Substitutions in an antibody Fv against a bacterial chorismate mutase domain

The surface this antibody covers on its target, a bacterial chorismate mutase domain-containing protein, has two main parts. One is a loop with two methionines and exposed backbone groups, flanked by helices. The other is a helical face of mixed charged and nonpolar residues that runs into an acidic tail.

Target: MRHQDTLAMLRAELDRIDVEFLAALGARVAVCRSIAHYKREHGVPMMQPHRIGVVQQRAARFAEAVDLDLTFMKRLYDLIIAETCRIEDLIIDADFGGSAA

Starting Fv: VH: EVQLQESGPSLVKPSQTLSLTCSVTGDSVTRRYWSWIRKFPGNKLEYMGYITNKGNTLYHPSLKSRISITRDTSKNQYYLQLNSVTTEDTATYYCASLRHSVWGAGTTVTVSS VL: DIVLTQSPATLSVTPGDSVSLSCRASQSITLNLHWYQQKSHESPRLLIKYALQSVSGIPSRFSGSGSGTDFTLSINSVETEDFGMYFCQQTYDFPPTFGGGTKLEIK

Computed backbone of the complex, before any changes:
């Protein structure tokens, strides 16, 4: 196979995998929204970091297992968690200016 | 627009109970988590506790034996009660939403004989 | 309780200077750190949430950086309205705690 054809095949494979990765992230966010709605419906206490620790530890173990940079993986999950915390805040505190739009 | 206003006494004697009211306008007290925060002389801030949209509470461990946060949904208010105050409870008291930047103007309470 | 240490305690600058304020946590708090401004006779105002995120209505000259234990609030080209107290706050674990503050004052 020629170099151009091989690179194009690898890029197509990467594009397919990126679709799966983005779908998984979307599903993760959807579950986090459902959790936030449950918390609001039942008045569940906030700022309980046990779950954050579990998620971070799992990500760190994965990075070690596949020889990914640990700092990269921690930062990636810090960003994911911060975004889902932001979404939870919007649902729990119901940023009411935005919901009508 | 959500607005918060603290009200209550400016002077309380030691051993008495400090009682403050937060009046909420522009939103229902049942729609957010609401908190009490105080600022001591010297600019030290302390998070005292919060009440959830369903009326559940969580308190700072050092205050747990003396603090109560309650609400009255018909008046759209929530309250702070701090029992057995000492001069160390002298502070400016703020009501605020839990995570958003909505704060009351603050009310200064002096505990003195 | 998670201790937040802010430095410096006081920062004297001329309008137009760019400045950085530091907040260090006693343990990792991921990105669960927020920055507030409080001017004399005013209530605190949220400037930056979750260490890095902008807040609607806050001038773009305010930005946040850091993660874990070391965090920075940056003000690019300080304006006269920016003088006052700055506090960091963590919401990683209950109770939320605040730093001791940095006073930004005119030189």
């Amino acid at each position: 196979m020629r170099h151009q054809d091989t690179l194009a095949m690898l890029r197509a494979e990467l594009d397919r995998i990126d679709v799966e990765f983005l779908a998984a992230l979307g599903a993760r966010v959807a579950v986090c929204r459902s959790i936030a709605h449950y918390k609001r419906e039942h008045g569940v206490p906030m700022m309980q970091p046990h779950r954050i620790g579990v998620v971070q530890q799992r990500a760190a173990r994965f990075a070690e297992a596949v020889d990914l940079d640990l700092t990269f993986m921690k930062r990636l999950y810090d960003l994911i968690i911060a975004e889902t915390c932001r979404i939870e805040d919007l649902i729990i505190d119901a940023d009411f200016g935005g919901s009508a739009a | 627009e959500v607005q918060l206003q603290e009200s209550g006494p400016s002077l309380v004697k030691p051993s008495q109970t400090l009682s403050l009211t937060c009046s909420v306008t522009g939103d229902s007290v049942t729609r957010r988590y609401w908190s009490w925060i105080r600022k001591f002389p010297g600019n030290k801030l302390e998070y005292m506790g919060y009440i959830t949209n369903k009326g559940n509470t969580l308190y700072h461990p050092s205050l747990k034996s003396r603090i109560s946060i309650t609400r009255d949904t018909s008046k759209n208010q929530y309250y702070l009660q701090l029992n057995s105050v000492t001069t160390e409870d002298t502070a400016t008291y703020y009501c605020a939403s839990l995570r958003h930047s909505v704060w009351g103007a603050g009310t200064t309470v002096t505990v003195s004989s | 309780d998670i201790v937040l240490t802010q430095s410096p305690a006081t920062l004297s600058v001329t309008p137009g200077d760019s400045v950085s304020l530091s907040c260090r946590a006693s343990q990792s708090i991921t990105l669960n750190l927020h920055w507030y401004q409080q001017k004399s006779h005013e209530s605190p105002r949220l400037l930056i949430k979750y260490a890095l995120q902008s807040v609607s209505g806050i001038p773009s000259r305010f930005s946040g950086s850091g993660s874990g234990t070391d965090f920075t609030l940056s003000i690019n080209s300080v304006e006269t309205e920016d003088f006052g107290m700055y506090f960091c706050q963590q919401t990683y674990d209950f109770p939320p705690t605040f730093g001791g503050g940095t006073k930004l004052e005119i030189k």

Numbering is sequential along each chain rather than by an antibody scheme. Binder residues are marked VH or VL, and unmarked residues belong to the target. Each variant is compared with the parent, the best design so far. All structures and effects here come from computation, not from experiment.

1. Is the variant with VH R32I and VL F94Y predicted to bind more strongly? No, it is predicted to bind more weakly. The isoleucine rests against target D93 as the arginine does. The tyrosine keeps contact with M47 but loses the parent's backbone-to-backbone hydrogen bond to it. That loss may matter, although either substitution could be responsible.

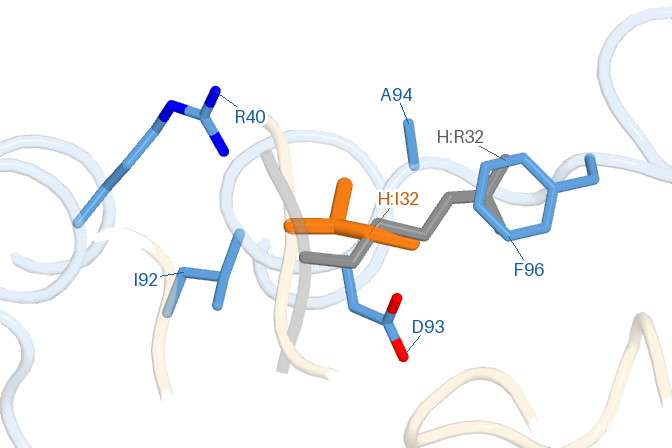
VH R32I near target R40, I92 and D93, with the old side chain gray, the new one orange and target residues blue. Throughout, dashed lines are the polar contacts of just the one model drawn; the description keeps to bonds found in a majority of the models.

2. Is the effect of VL L52W with VL F94Y on affinity positive, negative or null? Strongly negative, by prediction. In the parent, VL L52 only grazes target L79, while VL F94 holds M47. The variant cannot be placed reliably on the target, so its contacts are unknown. Tryptophan may be too bulky here, but that is conjecture.

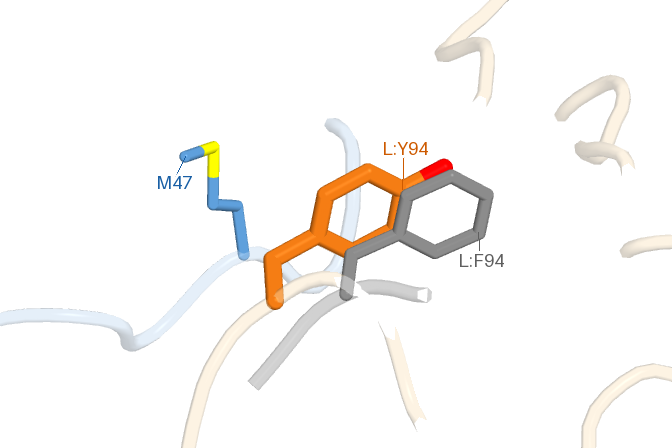
VL F94Y beside target M47.

3. What is the expected outcome of VH R32A with VL F94L? Probably much diminished binding. Alanine is too short to reproduce the arginine's packing against target D93 and merely brushes R40, I92 and D93. Leucine still touches M47, but the backbone hydrogen bond is again missing. A new contact between VH L58 and P45 apparently does not compensate.

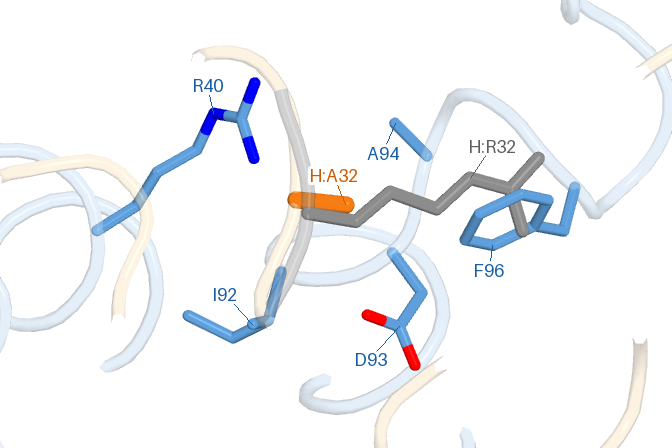
VH R32A near target R40, I92 and D93.

4. What does VH R99S do to binding? Nothing notable; predicted binding holds steady, and the parent stays. This CDR-H3 arginine forms a salt bridge with target D89 and a backbone hydrogen bond to D93. Serine gives up D89 but keeps the backbone bond, adding another hydrogen bond and packing at D93. The exchange seems roughly even.

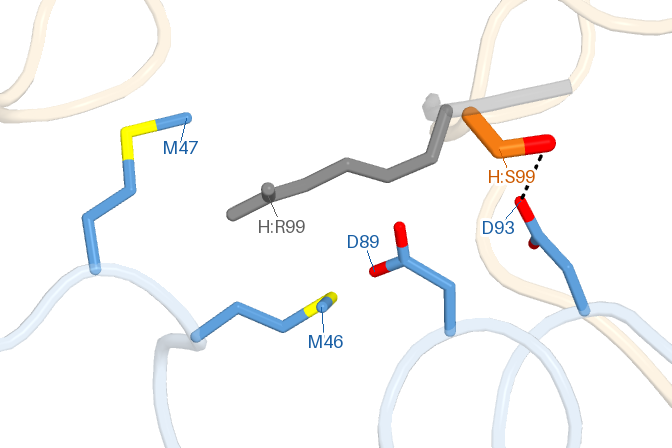
VH R99S with target M46, M47, D89 and D93.

5. How does binding shift, if at all, with VH R32V and VH Y33H? It shifts downward in the model. Valine preserves the contact with target D93. The parent's tyrosine lies against G43, M46 and I92 and hydrogen-bonds to the V44 backbone, whereas histidine engages only D93 and A94. VH Y50 and VH K54 also lose contacts, suggesting a looser hold on the methionine loop.

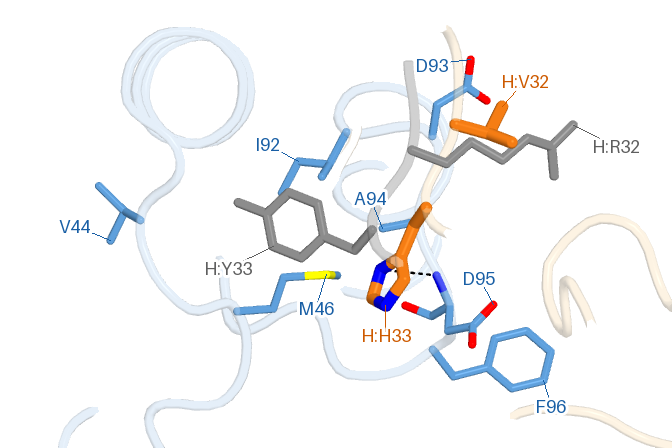
VH Y33H and VH R32V among target V44, M46, I92, D93 and A94.

6. Do VL Y92W, VL F94W and VL P96N improve complementarity with the target? No, predicted binding worsens. The first tryptophan keeps target I52 but loses P49, and the second touches M47 without the backbone hydrogen bond. Asparagine scarcely reaches M47, where proline sits snugly, and VL T91 loses that methionine too. CDR-L3 appears to fit less well, despite some gains by VH.

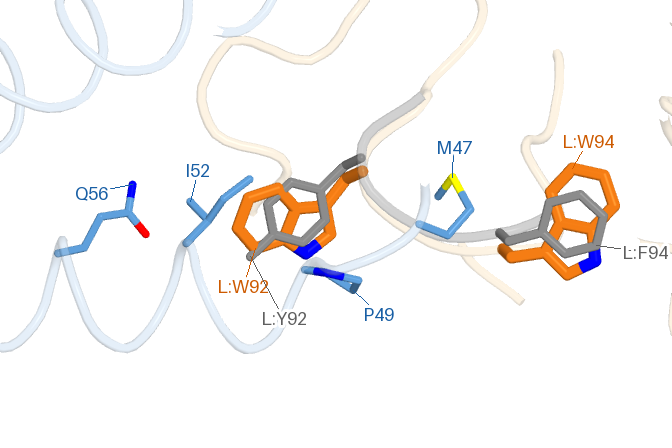
VL Y92W and VL F94W near target M47, P49 and I52.

7. Is the variant with VH R32H, VH Y33L and VL Q53E predicted to bind more strongly? No, far more weakly. No dependable bound arrangement emerges, leaving only the parent's contacts to reason from. Leucine lacks the ring and hydroxyl with which VH Y33 meets the loop, and glutamate would put a negative charge near target E83, though also near R86. The cause remains unresolved.

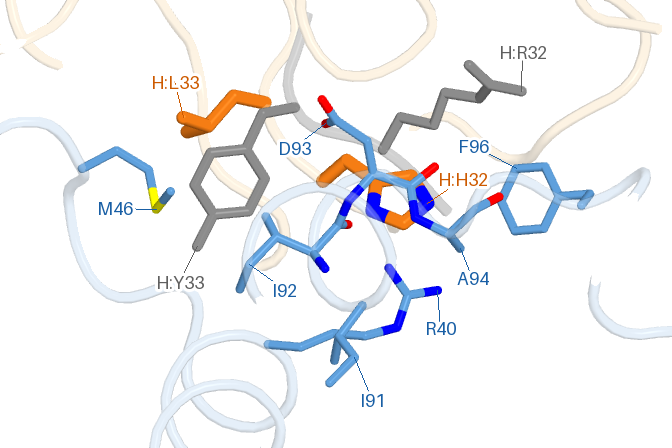
VH R32H and VH Y33L laid onto the parent's pose, near target M46, I92 and D93.

8. Is the effect of VH R31L, VH R32L and VL D93W positive, negative or null? The computed effect is strongly negative. In the parent these positions meet target R40, D93 and P49, respectively, but the variant's placement is too uncertain to read. Removing two positive charges beside the acidic tail is one plausible cost, and crowding P49 with tryptophan is another.

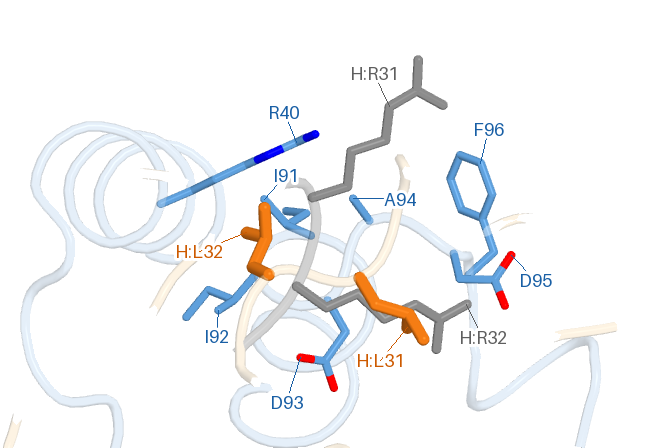
VH R31L and VH R32L near target R40, D93, D95 and F96.

9. What is the expected outcome of VH D27S? Probably unchanged binding. Neither the aspartate nor the serine makes a lasting contact with the target from this CDR-H1 position, so there seems to be little to gain or lose. The starting design remains the parent.

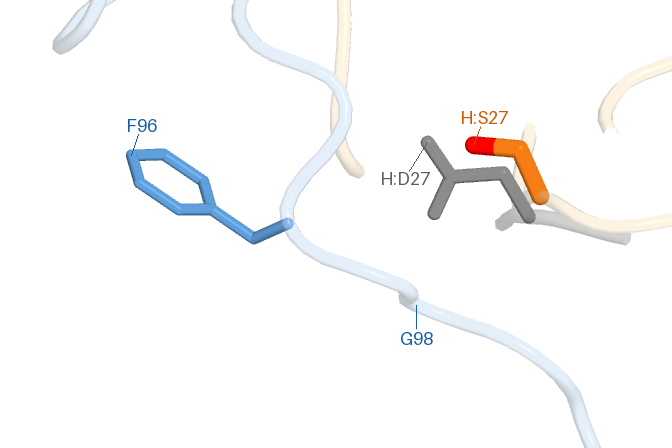
VH D27S with target F96 and G98.

10. What do VH K54S and VL Y50M do to binding? They are predicted to weaken it greatly. The parent's lysine lies along target E41, H42 and G43, and its tyrosine covers A82 and C85 while hydrogen-bonding to D89. The variant yields no trustworthy complex. Serine's shorter reach and methionine's lack of a ring and hydroxyl could loosen both parts of the interface at once.

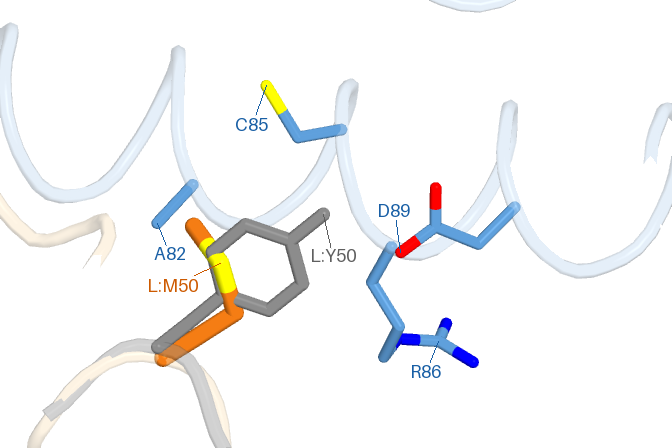
VL Y50M laid onto the parent's pose, beside target A82, C85, R86 and D89.

11. How does binding shift, if at all, with VH L58E and VL S28D? Predicted binding shifts upward, and this variant becomes the parent. The serine has no stable partner, whereas the aspartate forms a salt bridge with target K74. Glutamate, like the leucine before it, only skims P45, and VL F94 stops packing against M47. The new charge pair is a plausible explanation, but neither substitution is tested alone.

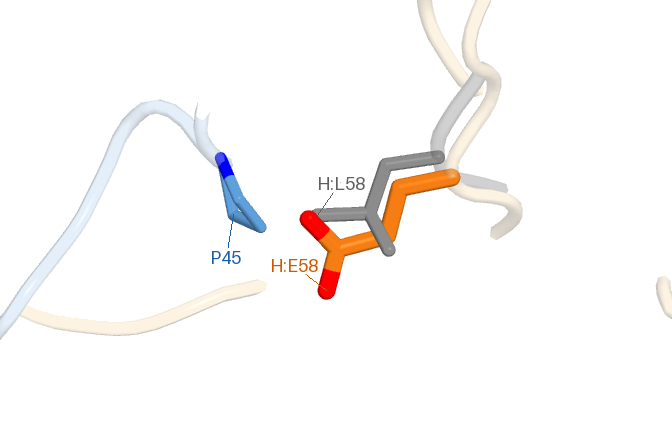
VH L58E beside target P45.

12. Do VH R31Y, VH H100R and VL N32L improve complementarity? Yes, modelled binding improves, and all three are carried forward. Tyrosine keeps the backbone hydrogen bond to target R40 and trades a salt bridge with D95 for packing against F96. Leucine settles against C85, which asparagine hardly reaches. The new arginine has no persistent contact in this model, where histidine brushes D93. Added nonpolar contact may outweigh an unfavorable approach of VH D27 to D95, though the credit cannot be divided.

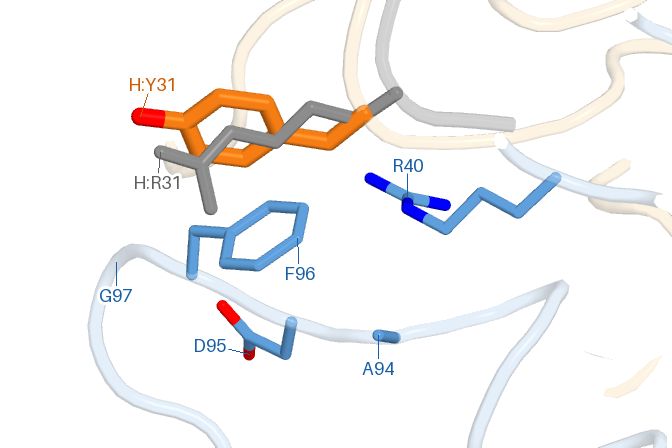
VH R31Y near target R40, D95 and F96.

13. Is the variant with VH Y50F and VL Y92W predicted to bind more strongly? No, it is predicted to bind far more weakly. Lacking the hydroxyl, phenylalanine loses the hydrogen bond to the target M46 backbone and leans on P45 instead. Tryptophan retains the contacts with P49 and I52. The lost bond is the visible suspect, but VL Y92W also appears in variant 6 and cannot be cleared.

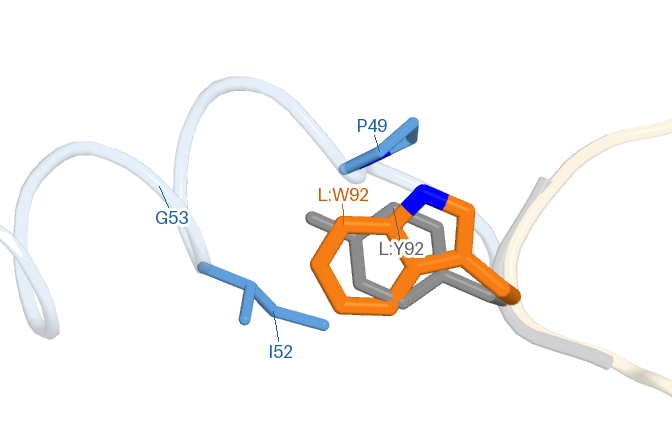
VL Y92W with target P49, I52 and G53.

14. Is the effect of VL T91S on affinity positive, negative or null? It is predicted to be positive, making this variant the parent. Removing a methyl group reduces direct contact with target M47. Elsewhere, however, VH R99 gains a hydrogen bond to the M46 backbone, and VH Y33 gains packing against V44 and a backbone bond to D93, while VH R32 and VH N56 lose polar contacts. The smaller side chain may let VH seat more favorably.

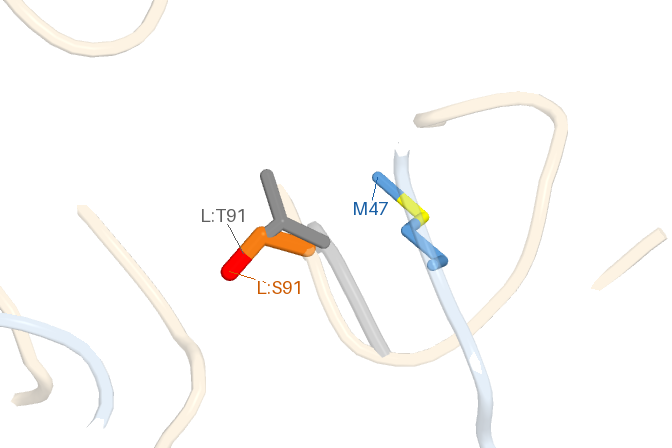
VL T91S beside target M47.

15. What is the expected outcome of VH N53D? Probably diminished binding. Asparagine hydrogen-bonds to the backbone of target R40, whereas aspartate, which cannot donate such a bond, forms a salt bridge with its side chain. VH Y33 meanwhile loses its packing against G43 and V44 and its bond to D93. The new charge pair seems to come at the expense of the surrounding fit.

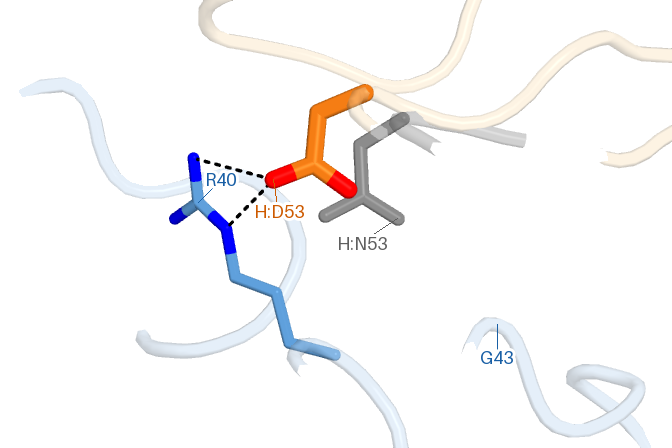
VH N53D with target R40 and G43.

16. What do VH N53L, VH R100P and VL Y50I do to binding? They weaken it sharply in the prediction. Leucine exchanges the hydrogen bond to the target R40 backbone for contact with E41. In this parent, VH R100 touches L90, bonds to the D93 backbone and pairs with D95, while proline only rests against D93. Isoleucine keeps A82 and C85 but loses R86 and the hydrogen bond to D89. New salt bridges elsewhere apparently cannot repay these losses.

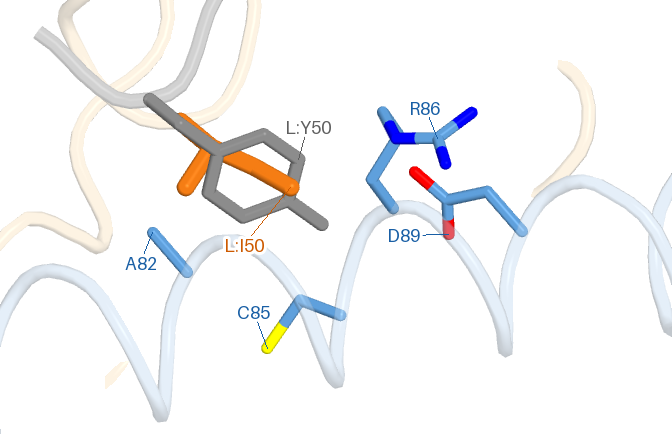
VL Y50I near target A82, C85, R86 and D89.

The best design overall is variant 14, carrying VH R31Y, VH L58E, VH H100R, VL S28D, VL N32L and VL T91S. It is predicted to bind far better than the starting Fv, and its interface is modelled with confidence.

Final Fv: VH: EVQLQESGPSLVKPSQTLSLTCSVTGDSVTYRYWSWIRKFPGNKLEYMGYITNKGNTEYHPSLKSRISITRDTSKNQYYLQLNSVTTEDTATYYCASLRRSVWGAGTTVTVSS VL: DIVLTQSPATLSVTPGDSVSLSCRASQDITLLLHWYQQKSHESPRLLIKYALQSVSGIPSRFSGSGSGTDFTLSINSVETEDFGMYFCQQSYDFPPTFGGGTKLEIK

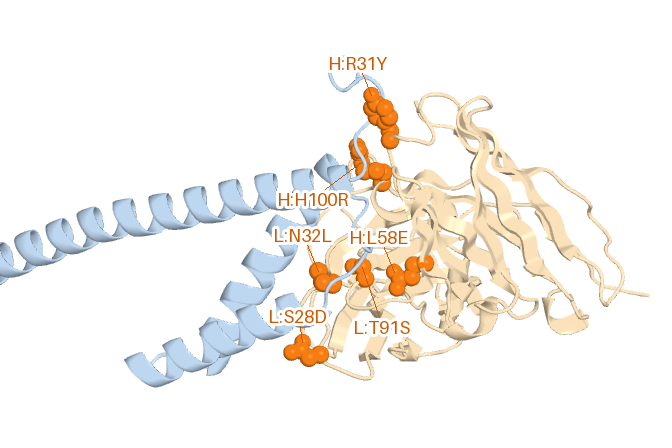
The final complex, with the target pale blue, the binder pale orange and side chains that differ from the start as orange spheres.

At the target's methionine loop and the adjoining helix end, the predictions favor side chains that hydrogen-bond to exposed backbone: VH Y33 to V44, VH Y50 to M46 and VH N53 to R40. Beside them, VL P96 covers M47 and VL Y92 covers P49 and I52, while the small VL S91 is preferred to threonine.

Along the helical face, they favor nonpolar VL L31 and VL L32 over the patch around A82 and C85, the ring and hydroxyl of VL Y50 toward D89, and acidic VL D28 opposite K74. Around the acidic tail, the best design places VH Y31 against F96 and offers the positive charges of VH R32, VH R99 and VH R100, although serine serves about as well as VH R99 in the starting design.

The predictions argue against stripping hydroxyls or rings from the interface tyrosines, crowding CDR-L3 with tryptophans, replacing VH R32 or VL F94, and trading the backbone bond of VH N53 for a salt bridge. Most of these preferences rest on combined substitutions, so they are less certain than those for VL S91 and VH N53, which single substitutions support.